# Side-chain replacements in a minibinder for a Faecalibacterium GIY-YIG protein

The target was a GIY-YIG domain-containing protein from Faecalibacterium.

Target sequence: MDGESFAPAYVYMVRCGGGRLYTGWTNDPAARLHAHKTGQGARATRAFGALSLAYLEPCADKPAALRREAALKKLSKSQKEVLCAEWARQMQPRLSMATCADAADILHIYNWYVRNRIATFQITPSTLEEYQTWVEDTLARAPLLLARDGTGRLLGYACAHRYHPREAFDWDVESTIYCAPDACSAGVGAKLYGALLELLRMQGYWNVYALIADPNPASERFHQKFGFTCVGRQPHTAYKFGRWAGLSTWWLPLRKGSAAPAPVRLRLEPAEVDQVLAKYDRHESAL

Starting binder: MSEEDRKTAKILFRGLGEIEGISRDEAYLRHGVVLVQAQLDAAEYGMTFREQVDQSIRTFRLRHQ

Computed backbone of the complex, before any changes:
């Protein structure tokens, strides 16, 4: 009975070219943001180009949203920037270690790539039961890191797995990173992969391998920035979406020298993990 | 928003409100950004809006613990 008259209304600000802010209100933020980005929004956003959402605030109703919009438009640029900075801080991606409770969110990202991209050569989407087991198996040997925004939305994940089942390969892992399709900015990926690689080094792993579908120049450039080098390509090796694709193998040594390796630490202390994650949570422009 | 989308948004905030012990309207004012993200995720992942909302509530419940 409580809901017959539900009418959401929001105020927002959009960052435009030259650092300008446009303030508006809407009863449908997703549609309104789309209109601004395609040039069908306000005159100011058409002139300077809408770059990103900088502020979003729910209001009780349309009259409240109109009053709030008017109030926001009266603020100085400096006062608007304070609101945007606080909102951005709340929305800042935060890293965490996965648990089995995260399996459904991880699977939604992975199955999108299964259905839509050659970044995985899997063709049949995985089930939730399979991914609940997969999360447990992953965490038994290596981190499974998540990046979530302030609403709890999963922006991406990164993990590592046994590279090969034979024991001589126990110091090698295959790394994996996926971002939600609309969150593939270098910032989220860099936080995830930086933290993952540091934790893998602390565990005592010696080598990380990334298997990258070929062609994928964006992924290749991303891995090159972390110091990976290509050690092989298999042309014409996978068939998906009615086309043949290749596979390239990229290598990152985590250690130098030829000493006998110590046993891998399968579990790091929680304090060690927390320190690394906190380091990369603050990582806005260090790379 | 369509009438069906408004009905689904009510389900979202009723669910979040139940988890936090607050009214639907209070949940909307506190968590209204979640609606926008759910709409974007539904389109991005090829899910119905209702399916994405059910997932968002489930995730919120688990992380609220």
């Amino acid at each position: 009975m409580d809901g017959e008259s539900f009418a959401p209304a929001y105020v927002y600000m959009v960052r435009c070219g030259g650092g300008r802010l446009y303030t508006g209100w809407t009863n449908d933020p997703a549609a309104r943001l789309h209109a601004h980005k395609t040039g069908q929004g306000a005159r100011a956003t058409r002139a300077f180009g809408a770059l990103s959402l900088a502020y979003l605030e729910p209001c009780a109703d349309k009259p409240a949203a109109l009053r709030r919009e008017a109030a926001l438009k009266k603020l100085s640029k400096s006062q608007k920037e304070v609101l945007c900075a606080e909102w951005a801080r709340q929305m800042q991606p935060r890293l965490s270690m996965a648990t089995c409770a995260d399996a459904a969110d991880i699977l939604h990202i992975y199955n999108w790539y299964v259905r839509n991209r050659i970044a995985t050569f899997q063709i049949t989407p995985s089930t939730l039961e399979e991914y609940q087991t997969w999360v447990e198996d992953t965490l038994a040997r290596a981190p499974l890191l998540l990046a979530r925004d302030g609403t709890g939305r999963l922006l991406g994940y990164a993990c590592a797995h046994r590279y090969h089942p034979r024991e001589a390969f126990d110091w090698d892992v295959e790394s994996t990173i996926y971002c939600a399709p609309d969150a593939c900015s270098a910032g989220v990926g860099a936080k995830l992969y930086g933290a993952l690689l540091e934790l893998l080094r602390m565990q005592g792993y010696w080598n990380v391998y990334a298997l990258i579908a070929d062609p994928n120049p964006a992924s290749e450039r991303f891995h090159q920035k972390f110091g990976f080098t290509c050690v092989g390509r298999q042309p014409h090796t996978a068939y998906k979406f009615g086309r043949w694709a290749g596979l390239s193998t990229w290598w990152l040594p985590l250690r130098k020298g030829s000493a006998a390796p110590a046993p891998v630490r399968l579990r790091l202390e929680p304090a060690e993990v927390d320190q690394v994650l906190a380091k990369y949570d603050r990582h806005e422009s260090a790379l | 928003m369509s009438e069906e989308d408004r009905k689904t948004a009510k389900i979202l905030f009723r669910g979040l409100g139940e988890i936090e012990g607050i009214s639907r309207d209070e949940a909307y004012l506190r968590h209204g950004v979640v609606l926008v993200q759910a709409q974007l995720d539904a389109a991005e992942y090829g899910m119905t809006f209702r399916e994405q909302v059910d997932q968002s509530i489930r995730t919120f419940r688990l992380r609220h613990q």

All structures and changes in binding described here were predicted by computation, not measured.

## 1. Q55F

Q55F, in the binder's third helix, was expected to help. Glutamine had hydrogen-bonded to target D105 and rested against H108. Phenylalanine gave up that bond but lay against both A104 and H108, suggesting that this patch suited a flat, nonpolar ring. Binder R63 also gained a salt bridge to target D105, although some packing was lost elsewhere. This candidate became the baseline.

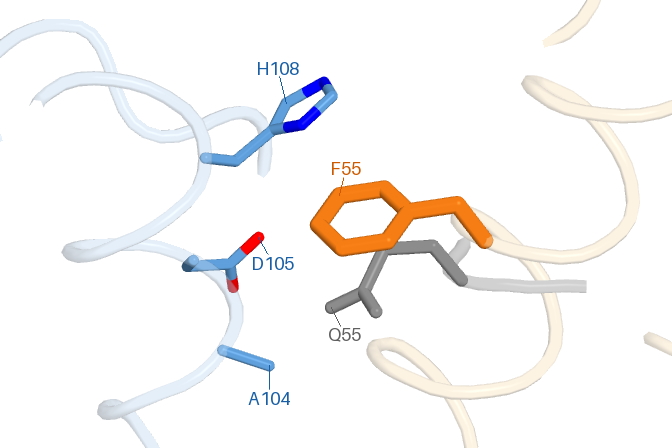
Q55F beside target A104, D105 and H108, with the old side chain gray, the new one orange and target residues blue. These views use one predicted model apiece and draw its polar contacts as dashes; the description keeps to bonds found in a majority of the models.

## 2. M47R

The replacement M47R, in the loop before helix 3, was expected to hurt badly. Arginine kept methionine's contact with target H108 and added a hydrogen bond to it, but binder R63 lost its salt bridge to target D105. The new bond may have been poor compensation for that loss and for placing a charge at a packing site. M47 was retained.

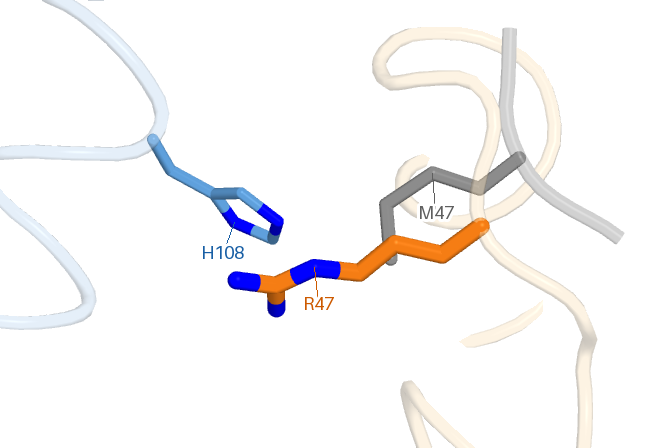
M47R beside target H108.

## 3. K10D/E44A/T59S

Together, K10D/E44A/T59S, one replacement in each helix, were expected to help. Binder D10 kept lysine's contact with target F6 and also reached G3. A44 still touched target D182, losing a backbone hydrogen bond to W112 but removing a negative charge beside an acidic residue. S59 hydrogen-bonded to target D105, which threonine had only rested against. Charge relief and the new bond were plausible contributors, though neither was isolated. All three replacements entered the baseline.

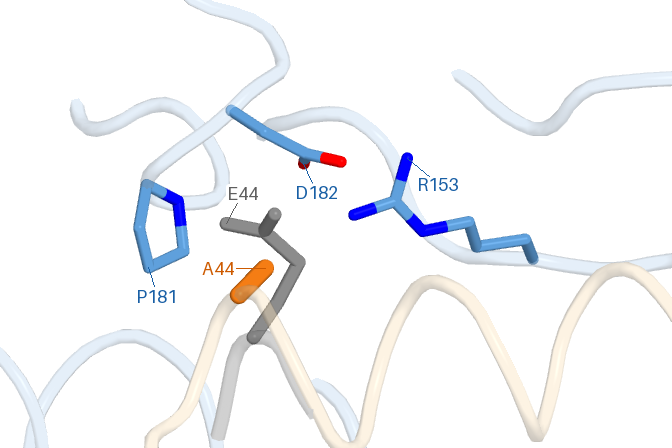
E44A with target R153, P181 and D182.

## 4. D10L/L29R/F55Q

D10L/L29R/F55Q was expected to hurt. L10 touched the same target residues as aspartate had. In helix 2, R29 lost leucine's packing against target C59 and only grazed P58. Q55 stayed against target H108 but traded packing on A104 for a hydrogen bond to its backbone. Lost nonpolar contact at either 29 or 55 could have accounted for the result, and the baseline stood.

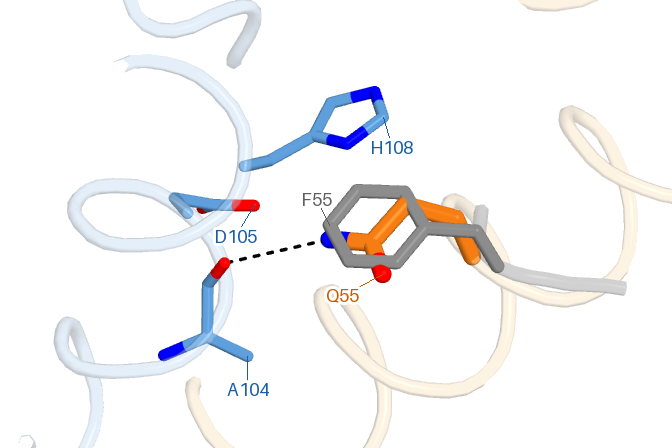
F55Q with target A104, D105 and H108.

## 5. V33S/L35G/R63E

The candidate V33S/L35G/R63E was expected to hurt severely. In helix 2, V33 had covered target L56 and T151, and L35 had met Y10. In helix 3, R63 had touched target A101 and paired with D105. None of the new residues held a lasting contact, and the binder shifted on the target. Glycine may also have destabilized the helix. The candidate was set aside.

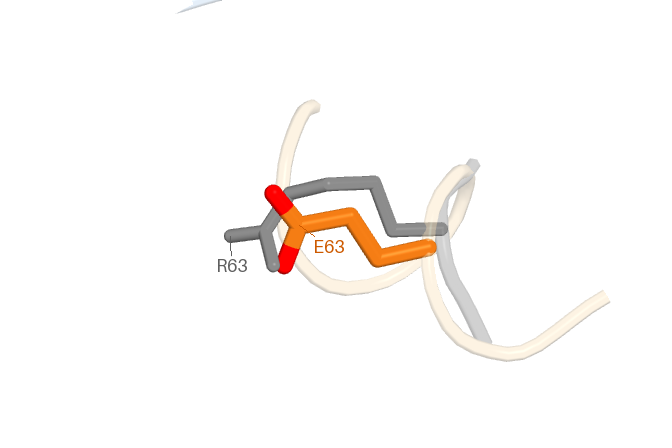
R63E, with the old binder overlaid on the new pose and no target residue near enough to draw.

## 6. R24Y/Q39I/F55R

Combining R24Y/Q39I/F55R was expected to hurt greatly. In helix 2, Y24 lost arginine's contacts with target D2 and F6, while I39 could not replace glutamine's hydrogen bond to target D28. R55 formed a salt bridge to target D105 and a hydrogen bond to H108, but left A104. Binder D10 and F13 also came away from target F6, so loosening around that ring may have outweighed the new polar contacts. The baseline was kept.

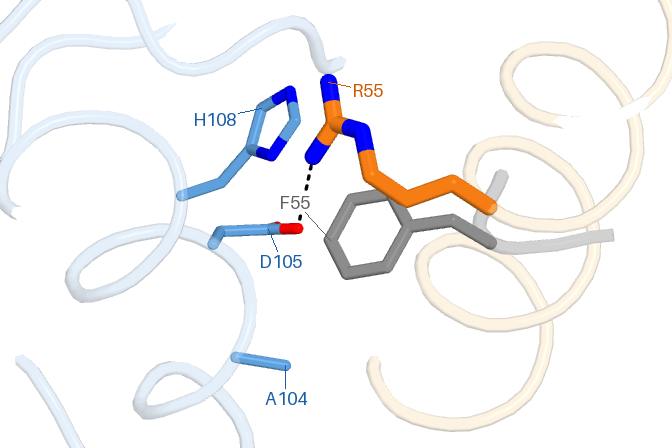
F55R near target A104, D105 and H108.

## 7. R14E/D25F/D41S

R14E/D25F/D41S was expected to hurt by a wide margin. Position 14, in helix 1, had little contact to lose, and F25, in helix 2, gained packing against target P58. Farther along that helix, S41 exchanged aspartate's salt bridge with target R153 for a hydrogen bond to D182. The missing charge pair was a plausible cause, although binder Y28 also lost its bond to the backbone of target A9. None of these replacements was kept.

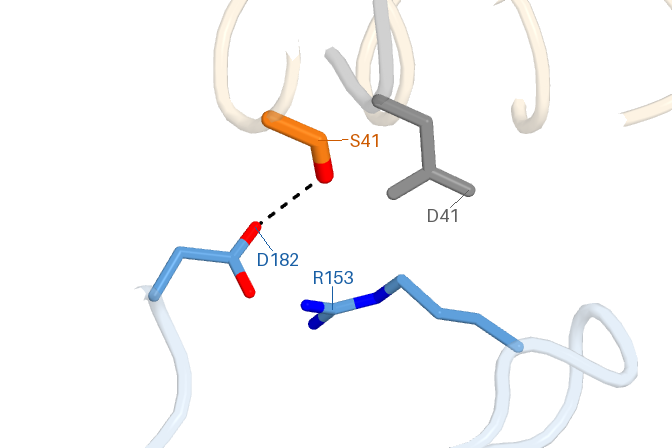
D41S with target R153 and D182.

## 8. V34A

On its own, V34A in helix 2 was expected to make little difference. Valine had only brushed target T151, and alanine made no persistent contact, so the larger side chain appeared dispensable. The baseline kept V34.

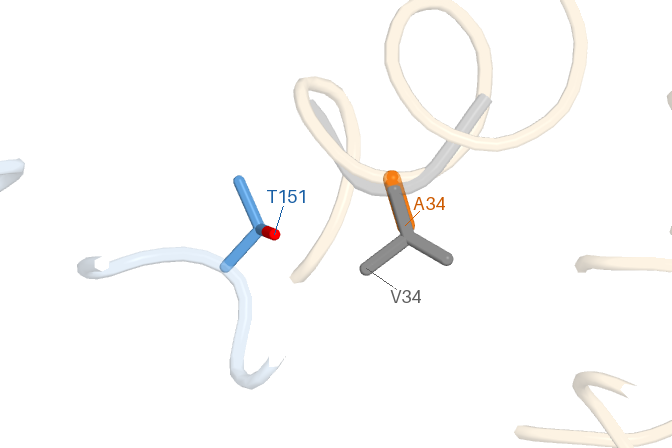
V34A near target T151.

## 9. R63E

Tested alone, R63E was expected to hurt. Glutamate touched target G152 in place of A101 and lost the salt bridge to D105. Arginine had sat close to the like charge of target R148, but removing that repulsion apparently did not repay the loss. The penalty was milder than in candidate 5, suggesting that V33S, L35G or both had added harm there. R63 stayed.

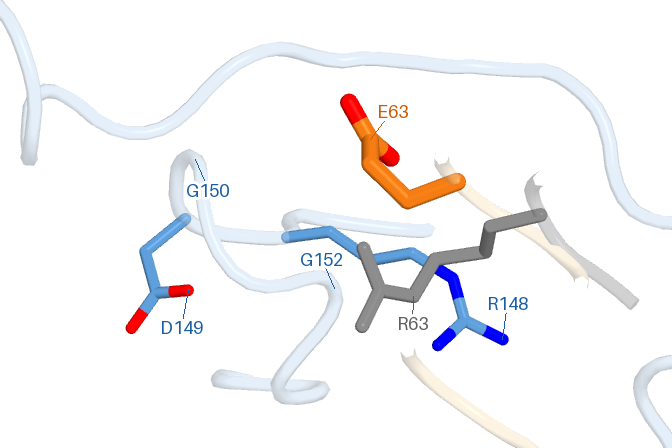
R63E with target R148, D149, G150 and G152, the old binder overlaid on the new pose.

## 10. R24Q/F55A/R63K

As a group, R24Q/F55A/R63K was expected to hurt. Q24 lost the hold on target D2 and F6, and A55 left target A104 and scarcely reached H108. K63 preserved the positive charge yet lay against target G150, T151 and G152 instead of pairing with D105. Charge alone thus seemed insufficient to reproduce arginine's contacts in this combination. The baseline was unchanged.

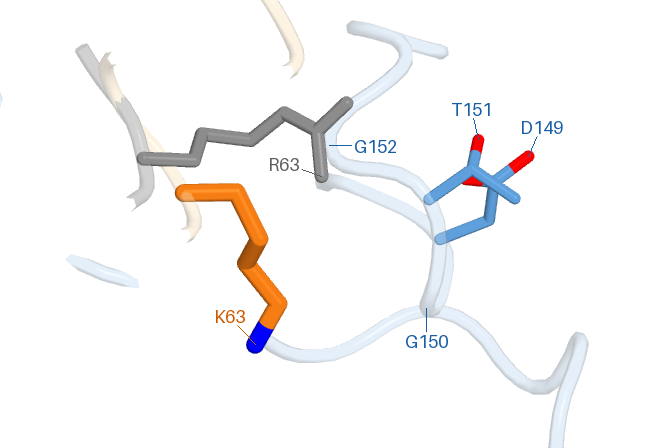
R63K with target D149, G150, T151 and G152, the old binder overlaid on the new pose.

## 11. R24V/G32A/F55Q

R24V/G32A/F55Q was expected to hurt heavily. V24 no longer reached target D2 or F6, and Q55 again swapped packing on target A104 for a backbone bond. In helix 2, A32 kept glycine's backbone hydrogen bond to target Y10 while adding a methyl group against Y10 and P58, possibly crowding a close fit. Binder L29 lost contact with target C59, and binder R63 lost its salt bridge. No single cause could be separated out, and the candidate was dropped.

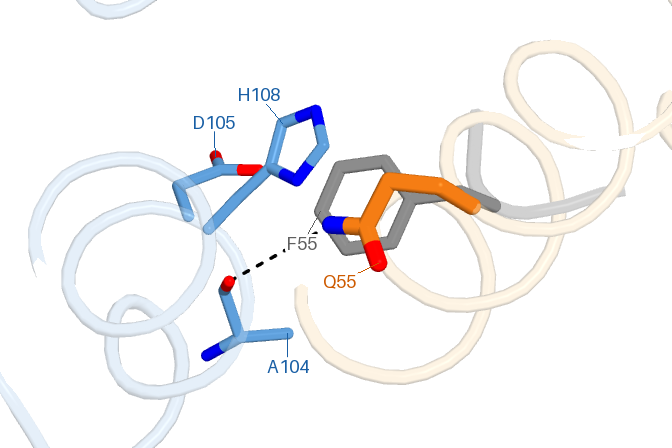
F55Q beside target A104, D105 and H108.

## 12. R14Y

R14Y was expected neither to help nor to hurt. Arginine had only skimmed target D2 and G3, and tyrosine found no stable partner, consistent with a position at the margin of the interface. R14 remained.

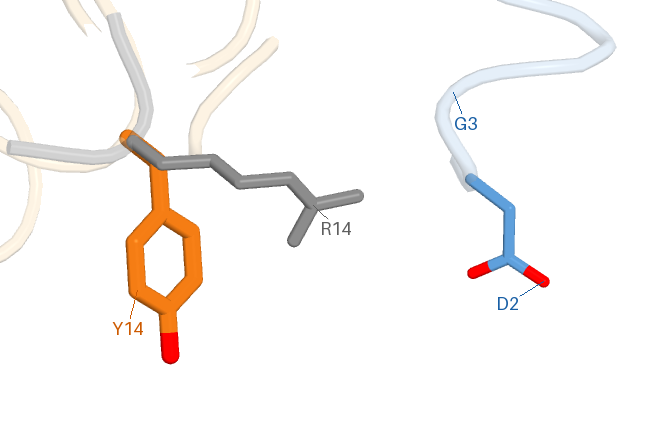
R14Y near target D2 and G3.

## 13. F13I/V34A/A44V

The combination F13I/V34A/A44V was expected to help. In helix 1, I13 preserved phenylalanine's contact with target F6, while position 34 remained marginal. V44 touched target P181 as well as D182, extending alanine's packing without restoring a charge. Binder V36 and L40 regained contact with target Y10 and A30, respectively, though binder Y28 and L35 each lost an interaction. Since V34A alone had been neutral, the benefit probably involved F13I, A44V or both. All three joined the baseline.

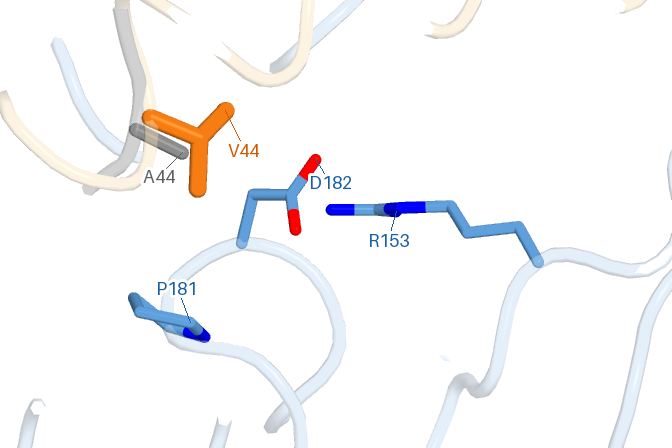
A44V with target R153, P181 and D182.

## 14. Q37F/Q52E/F55H

Q37F/Q52E/F55H was expected to leave binding about the same. In helix 2, F37 added target L53 and T151 to glutamine's contact with R153, while binder D41 lost its packing there. In helix 3, E52 turned a glancing contact with target H108 into a hydrogen bond. H55 kept a ring against target A104 and H108 and bonded to D105. The contacts did not explain why these additions brought no gain. The baseline stood.

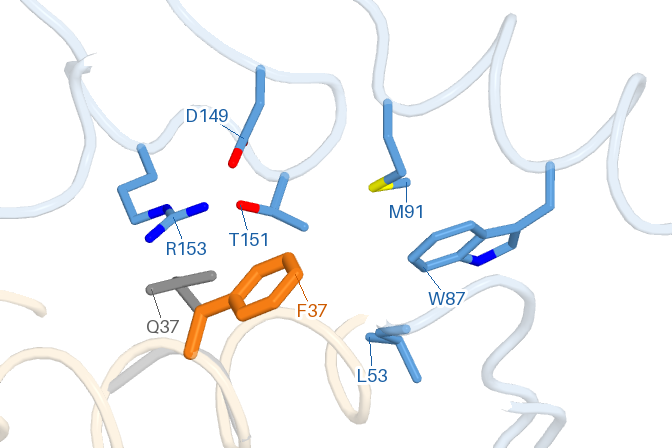
Q37F among target L53, W87, M91, D149, T151 and R153.

## The resulting design and the target's preferences

Candidate 13 was the best overall and was predicted to bind far better than the start, from which it differed by K10D/F13I/V34A/E44V/Q55F/T59S.

Final binder: MSEEDRKTADILIRGLGEIEGISRDEAYLRHGVALVQAQLDAAVYGMTFREQVDFSIRSFRLRHQ

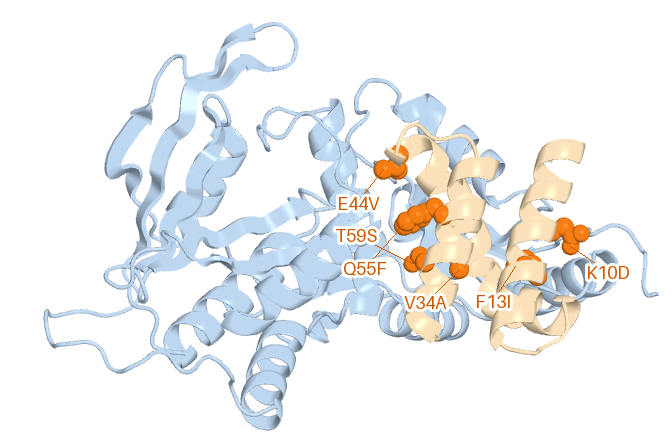
The final complex, with the target pale blue, the binder pale orange and side chains that differ from the start shown as orange spheres.

The predictions favored an interface built on nonpolar packing by helix 2. Binder Y28, L29, V33, L35 and V36 covered target F6, Y10, L56, P58 and C59, with I13 and R24 also meeting target F6. Binder Y45 lay against target H108, I109, W112 and P181. Y28, V36 and Y45 were never varied, so their importance rested on modelled contacts alone.

Single replacements gave the clearest preferences: an aromatic ring at 55, methionine over arginine at 47, and arginine over glutamate at 63, within reach of target D105. Combined replacements pointed more tentatively to arginine at 24, glycine at 32, aspartate at 41 opposite target R153, a small nonpolar residue at 44 and serine at 59. Positions 14 and 34 each tolerated the single replacement tried. The predictions disfavored stripping nonpolar side chains from the contact face of helix 2, or giving up its salt bridge or that of R63, even when new hydrogen bonds formed in return.